Mutations in a nanobody modelled against Drosophila navojoa thioredoxin

Target, thioredoxin from Drosophila navojoa: MVYTVTDTNDFKTQLTNAGDKLVVVDFFATWCGPCKMIAPKLEELAQQYSEKIVVIKVDVDECEDIAMEYNVSSMPTFLFIKNSAKLEEFAGANATKLAETIQKLI

Starting binder, a nanobody (VHH) of 121 residues: QVQLQESGGGLVQPGGSLRLSCAASGRLSSDYPMSWFRQAPGKEREFVAVAKSSDGARFYADSVQGRFTVSRDDAKNTVYLQMNSLKPEDTAVYYCAIRDKDSPDKEFFYWGQGTQVTVSA

The two are predicted to dock like this:
């Protein structure tokens, strides 16, 4: 299940509510072509690993402060968090790397 | 109405650098994101970089991250794009764009006329 956060407090709530699951954070914007191209794969992975991951999206136009907190400067950027600790981060619409990183970290 | 004028394009060899400028005129707020897009022949216009505000975030397309730097001078209502380590695939018409962040239409932009950048040996 893919959820778009509404603000920083919502983001923190999602991290807490994820428990022991891997949180995959997708920093995106509606004007970002590669972000749109990878979105179907992210939905597929969210369904495939639904019991082990939580997928959330951060719209950098709506939640600039979250993007700045994590020093996000490239679109798209994927952040991998477990138990409120960042495990990995990479930029780019690389569907293979996205799937491999999820498999590694769950 | 806002009007945008790009400058600084030209012909450059691979590995070279160019600095693009875009001066904005009309009624503007320093809160308006100022962006660069590009369009290669036969391709759709694509995002390159955005400077959200003077103190705000900077975002880049992955294909240019580490090579391009966007900056802005709000006193001059000008956004810049420093392009380093240029490659043939960077060849495109580069457009300056401003989005009214208070508008319900998140894809609404004021667009410039464009400036040609050609990277060729």
């Amino acid at each position: 299940m893919v959820y778009t956060v509404t603000d920083t407090n919502d983001f923190k709530t999602q991290l807490t509510n994820a428990g022991d699951k891997l949180v995959v954070v997708d920093f995106f914007a509606t004007w970002c072509g590669p972000c749109k191209m990878i979105a179907p794969k992210l939905e597929e992975l969210a369904q495939q690993y639904s019991e082990k991951i939580v997928v959330i999206k951060v719209d950098v136009d709506e939640c600039e402060d979250i993007a700045m907190e994590y020093n996000v400067s490239s679109m798209p950027t994927f952040l991998f968090i477990k138990n409120s600790a960042k495990l990995e981060e990479f930029a780019g619409a690389n569907a293979t790397k996205l799937a491999e990183t999820i498999q590694k970290l769950i | 109405q806002v009007q945008l004028q790009e400058s600084g394009g030209g012909l450059v060899q691979p590995g070279g650098s160019l600095r693009l400028s875009c001066a904005a005129s009309g009624r503007l707020s320093s809160d308006y994101p100022m962006s660069w897009f590009r369009q290669a022949p036969g391709k759709e216009r694509e995002f390159v970089a955005v400077a959200k505000s003077s103190d705000g975030a900077r975002f880049y397309a992955d294909s240019v991250q580490g090579r391009f730097t966007v900056s802005r001078d709000d006193a001059k209502n000008t956004v810049y794009l420093q392009m380093n380590s240029l490659k043939p695939e960077d060849t495109a018409v580069y457009y300056c764009a401003i989005r009214d962040k208070d508008s319900p239409d998140k894809e609404f932009f004021y667009w410039g006329q464009g400036t040609q950048v050609t990277v060729s040996a």

The site on the target comprises loop residues T30, W31, V60 to E62, V72 to M75 and G92, helix residues K36, E64, A67 and M68, and strand residue A91. Both chains are numbered sequentially, without an antibody numbering scheme. All structures and outcomes here are computed predictions, not laboratory measurements.

In the starting design, binder F47 and V50 rest against target W31, while binder F59 lies across target V60, A67, V72, S73 and M75. The binder's framework Y60 forms backbone hydrogen bonds with target S73 and M75. Binder K52 and R99 form salt bridges with target D61, binder K106 with target E62, and binder E107 with target K36. Each trial mutates the current lead, initially this design, and is compared with it.

Trial 1 makes A57G and R58S in CDR2, and the variant ranks lower. A57 hydrogen bonds through its backbone to target E64 and packs against E64 and M68, whereas R58 only grazes target V72 and S73. The variant cannot be placed reliably, so its contacts are unknown. Glycine removes a methyl group and loosens the backbone, which may matter, though R58S could also contribute.

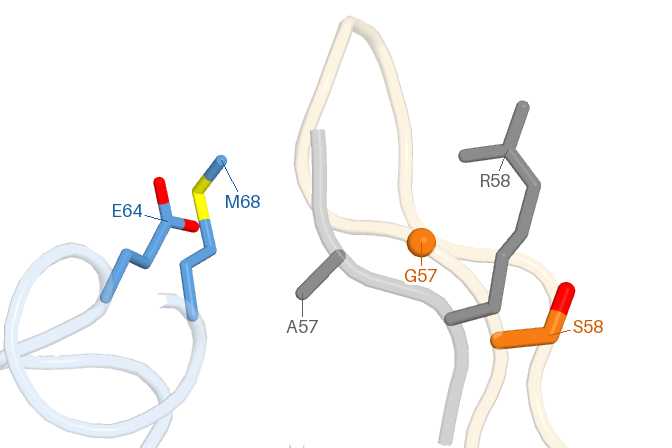
A57G and R58S are shown near target E64 and M68, with old side chains in gray, new ones in orange and target residues in blue. Dashes in these pictures mark polar contacts in a single prediction; the text counts only contacts that most of the models share.

Trial 2 combines A57F in CDR2 with K106T in CDR3, a pair expected to hurt binding. Again no dependable pose emerges. Phenylalanine may crowd the target helix where alanine fits, and threonine cannot keep the salt bridge from K106 to target E62. The starting design remains the current lead.

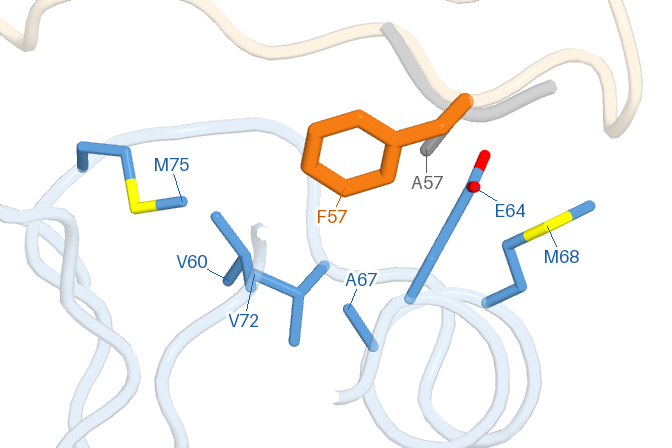
A57F is shown among target V60, E64, A67, M68, V72 and M75, with the variant overlaid on the earlier design's pose.

In trial 3, K52M in CDR2 and P104R in CDR3 give a design predicted to bind far more tightly. K52 had a salt bridge to target D61 and a hydrogen bond to the backbone of target V60. Methionine gives up both and keeps only the packing against target E64, while binder F47 gains contact with target M75. One possible reading is that the lysine's bonds did not repay the cost of removing water from its charge, which methionine avoids. Neither residue at 104 touches the target steadily, but an indirect effect cannot be excluded. Both mutations enter the current lead.

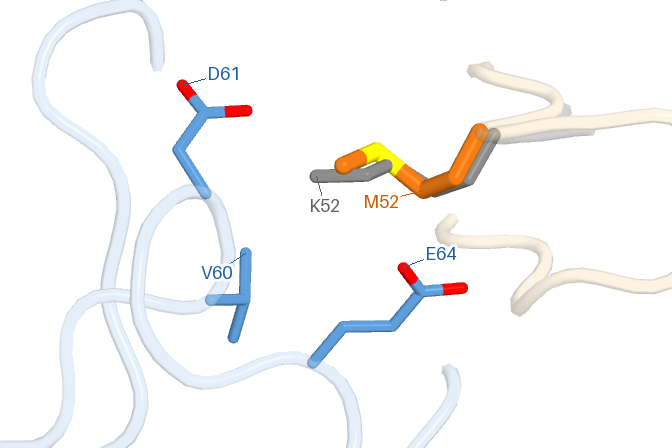
K52M is shown beside target V60, D61 and E64.

Trial 4 introduces D31N in CDR1 and A57Q in CDR2, and the ranking is essentially unchanged. Binder position 31 has no lasting contact before or after. Q57 retains alanine's backbone hydrogen bond to target E64 and its packing with E64 and M68, suggesting room for a longer, flexible side chain. Neither mutation is kept.

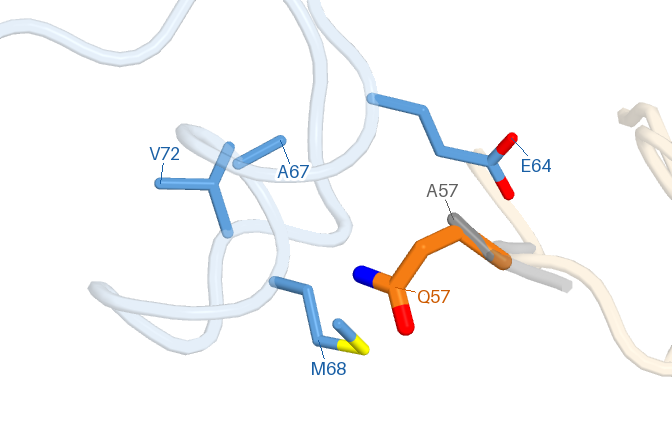
A57Q is shown with target E64, A67, M68 and V72.

The mutations of trial 5, A57Y and R58L in CDR2, are computed to be strongly unfavorable. Y57 keeps alanine's contacts, extends to target A67 and V72, and hydrogen bonds to the V72 backbone. L58 stays marginal, brushing target S73. Meanwhile binder D62, in the framework, loses a hydrogen bond to target S74. The ring may gain its contacts by shifting the rest of the interface, so a residue that touches more of the target need not improve the design.

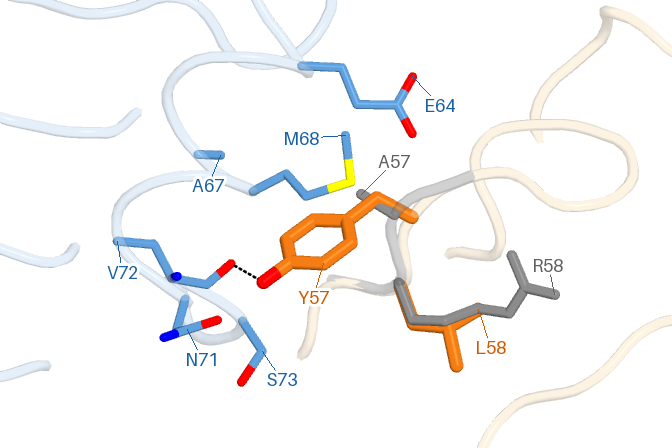
A57Y and R58L are shown with target E64, A67, M68, N71, V72 and S73.

With F59V in CDR2 and F109V in CDR3, trial 6 ranks far lower. In the current lead, F59 covers the largely nonpolar patch around target V60, V72 and M75, and F109 lies against target W31. The variant has no reliable placement. Valine is hydrophobic but short, and probably cannot span what one or both rings covered.

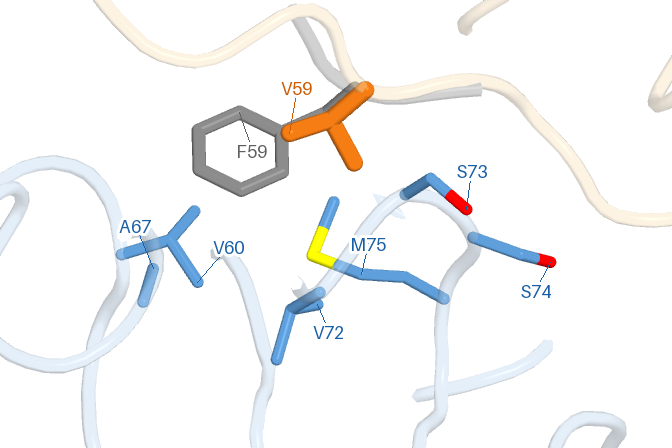
F59V is shown with target V60, A67, V72, S73, S74 and M75.

Trial 7 pairs G56A in CDR2 with F109Y in CDR3, and the result is predicted to bind much more weakly. Y109 only skims target W31, where phenylalanine packed. A56, like glycine, makes little contact, but its neighbor A57 loses both its hydrogen bond and its packing with target E64. The added methyl may distort a turn that needs glycine, or the added hydroxyl may displace the ring from the tryptophan.

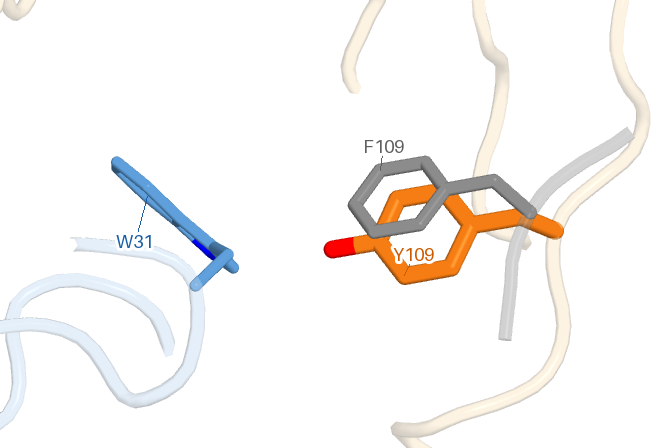
F109Y is shown beside target W31.

Trial 8 makes A57S and F59N, both in CDR2, which are expected to hurt considerably. The complex cannot be modelled with confidence. Serine is close in size to the alanine against target E64 and M68, whereas asparagine puts a small polar amide where a ring covered target V60, V72 and M75. Chemistry makes F59N the likelier cause.

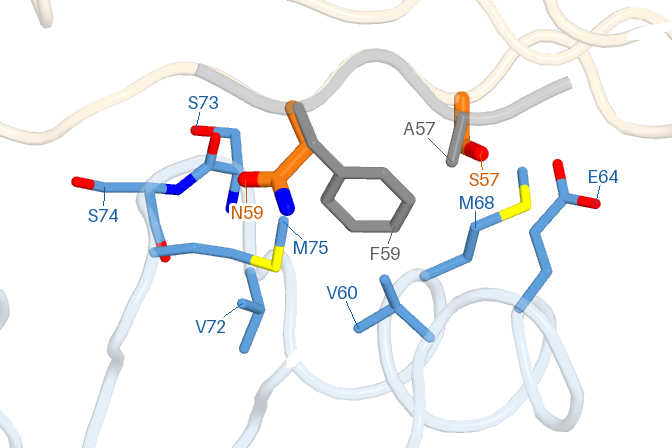
F59N and A57S are shown with target V60, E64, M68, V72, S73, S74 and M75, with the variant overlaid on the earlier design's pose.

In trial 9, the CDR2 mutations D55M and F59M rank lower. Binder position 55 just brushes target M68 either way. M59 preserves most of the phenylalanine's contacts but misses target A67. Binder A57 also stops packing against target E64 and M68, and binder D62 loses its backbone hydrogen bond with target M75. New contacts from binder S53 to target E64 and from binder R99 to target D61 apparently do not compensate. A flexible chain may seat the loop less well than a ring.

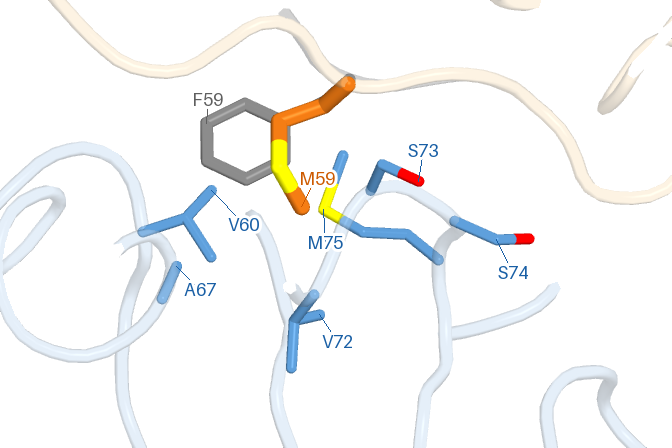
F59M is shown with target V60, A67, V72, S73, S74 and M75.

Trial 10 tests V50T in CDR2 with R99K in CDR3, and is computed to be unfavorable. T50 still meets target W31 and K99 still forms a salt bridge with target D61, although binder D62 loses its backbone bond to target M75. The local contacts do not explain the result. A hydroxyl may suit the tryptophan less than a methyl, or lysine may hold the carboxylate less well than arginine.

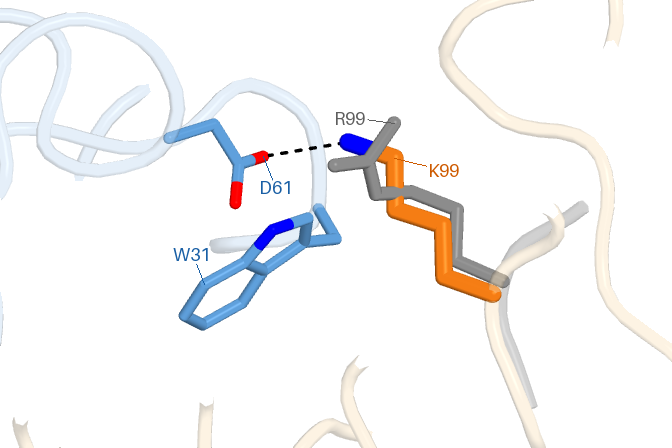
R99K is shown with target W31 and D61.

Trial 11 brings M52L and A57G into CDR2, and the variant is predicted to bind more weakly. Leucine packs against target E64 as methionine did. G57, however, loses the backbone hydrogen bond to E64 and the contact with target M68, and hardly reaches the helix. Together with trial 1, this suggests that position 57 needs a side chain, although glycine is never tested alone.

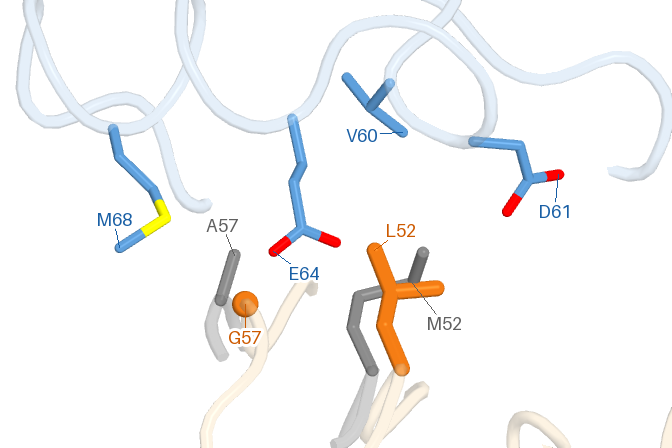
M52L and A57G are shown with target V60, D61, E64 and M68.

For trial 12, V50I and A57S in CDR2 are expected to help. Isoleucine keeps valine's contact with target W31 and offers it slightly more nonpolar surface. Serine retains the backbone hydrogen bond and packing with target E64 and adds another hydrogen bond to it, while giving up target M68. A small hydroxyl is a natural partner for a carboxylate, but either mutation could supply the gain. Both join the current lead, and serine's acceptance here points further to F59N as the problem in trial 8.

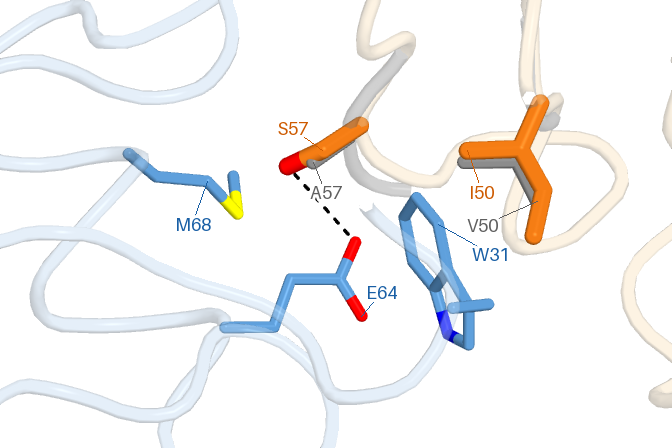
A57S and V50I are shown with target W31, E64 and M68.

Trial 13 changes CDR3 with K106T and E107Y, and ranks much lower. In the current lead, K106 pairs with target E62, while E107 only lightly touches target T30 and K36. The variant yields no trustworthy pose. Both charges facing oppositely charged target residues are removed, which plausibly costs electrostatic attraction. K106T also appeared in trial 2, again with another mutation.

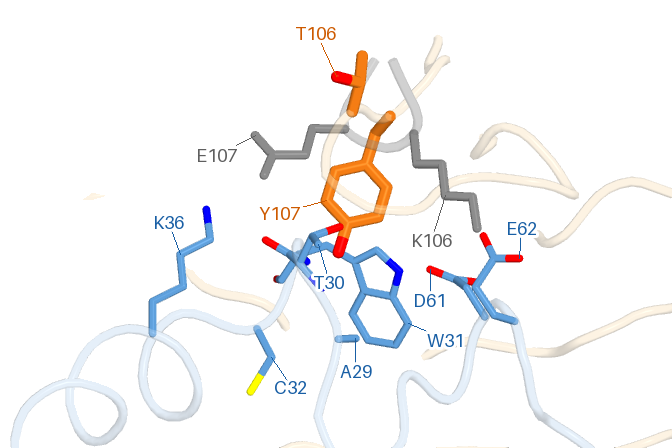
E107Y and K106T are shown with target A29, T30, W31, C32, K36, D61 and E62, with the variant overlaid on the earlier design's pose.

The CDR2 pair in trial 14, G56K and S57R, is computed to be highly unfavorable. R57 forms a salt bridge with target E64 and reaches M68, but loses serine's hydrogen bonds, including the backbone one. K56 makes no stable contact, and binder D62 loses its backbone bond to target M75 and its packing with target A91. As in trial 7, replacing G56 coincides with loss of the backbone bond at 57, suggesting that loop shape matters more than an added ion pair.

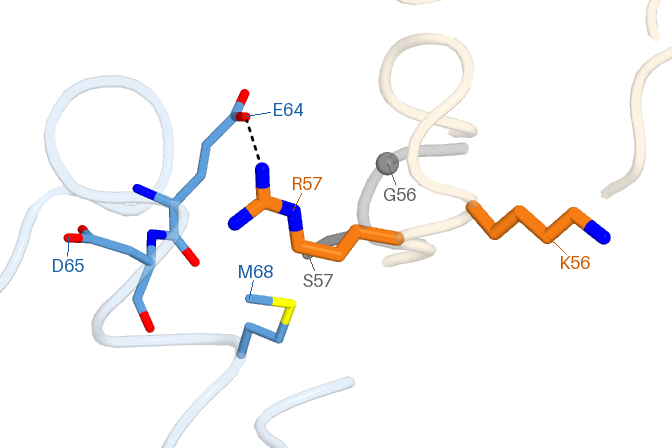
S57R and G56K are shown with target E64, D65 and M68.

Trial 15 makes S57I and F59L in CDR2, and is predicted to bind about as tightly as the current lead. I57 keeps the backbone bond to target E64, trading the other hydrogen bond for packing with target A67 and M68. L59 covers the phenylalanine's patch except for A67, so the isoleucine may make up for the smaller leucine. Elsewhere, binder Q65 gains packing with target S73, while binder F47 and D62 lose contacts with target M75. The pair is not adopted.

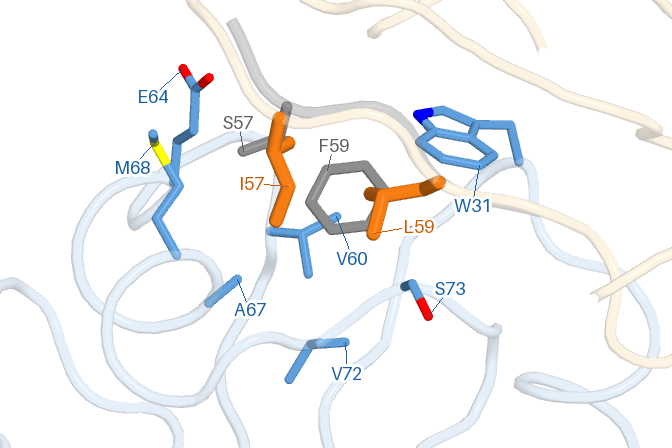
F59L and S57I are shown with target W31, V60, E64, A67, M68, V72 and S73.

In trial 16, I50F in CDR2 and E107P in CDR3 are expected to hurt badly. No reliable complex is obtained. Phenylalanine may be too large for the space isoleucine fills beside target W31, and proline both removes the charge near target K36 and constrains the loop backbone.

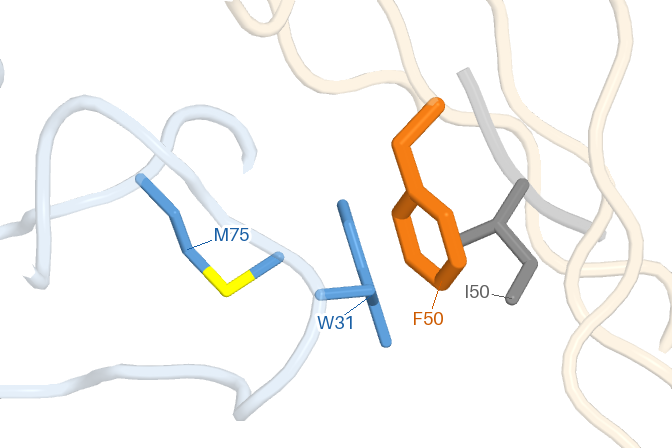
I50F is shown with target W31 and M75.

Trial 17 combines P33Y in CDR1 with D55G in CDR2, and the design ranks higher. P33 had no consistent contact and Y33 only grazes target D61, while binder position 55 has no steady contact before or after. These contacts do not account for the gain. Removing an aspartate near an acidic surface, or easing the CDR2 turn with glycine, might contribute. Both mutations are kept.

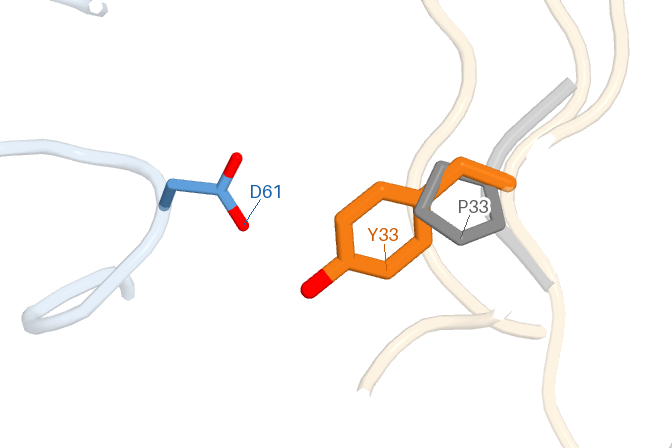
P33Y is shown near target D61.

The best design overall carries P33Y, V50I, K52M, D55G, A57S and P104R. It ranks far above the starting design, and its interface is predicted with confidence.

Final binder: QVQLQESGGGLVQPGGSLRLSCAASGRLSSDYYMSWFRQAPGKEREFVAIAMSSGGSRFYADSVQGRFTVSRDDAKNTVYLQMNSLKPEDTAVYYCAIRDKDSRDKEFFYWGQGTQVTVSA

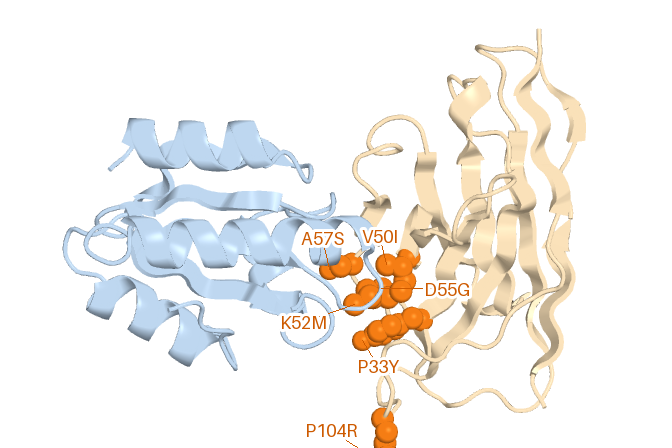
The whole final complex is shown with the target in pale blue, the binder in pale orange and side chains that differ from the start as orange spheres.

Because every trial changes two residues, preferences at single positions remain inferences. The predictions favor a binder that covers two nonpolar areas. Target W31 is met by binder F47, I50 and F109, with a moderately sized aliphatic residue favored at 50. The patch around target V60, V72 and M75 is met by binder F59, for which leucine serves about as well when accompanied by I57. Alongside, binder framework residues Y60, D62 and Q65 hydrogen bond to target S73 through M75.

At target E64, the predictions favor uncharged partners: methionine at binder 52, and serine at 57 with its backbone hydrogen bond intact and G56 before it. Charge is retained in CDR3, where binder R99, K106 and E107 pair with target D61, E62 and K36 in the final model. The changes to avoid, as far as the predictions show, are glycine, aromatics or arginine at 57, replacement of G56, small or polar residues at 59, threonine or phenylalanine at 50, valine or tyrosine at 109, and loss of the charges at 106 and 107.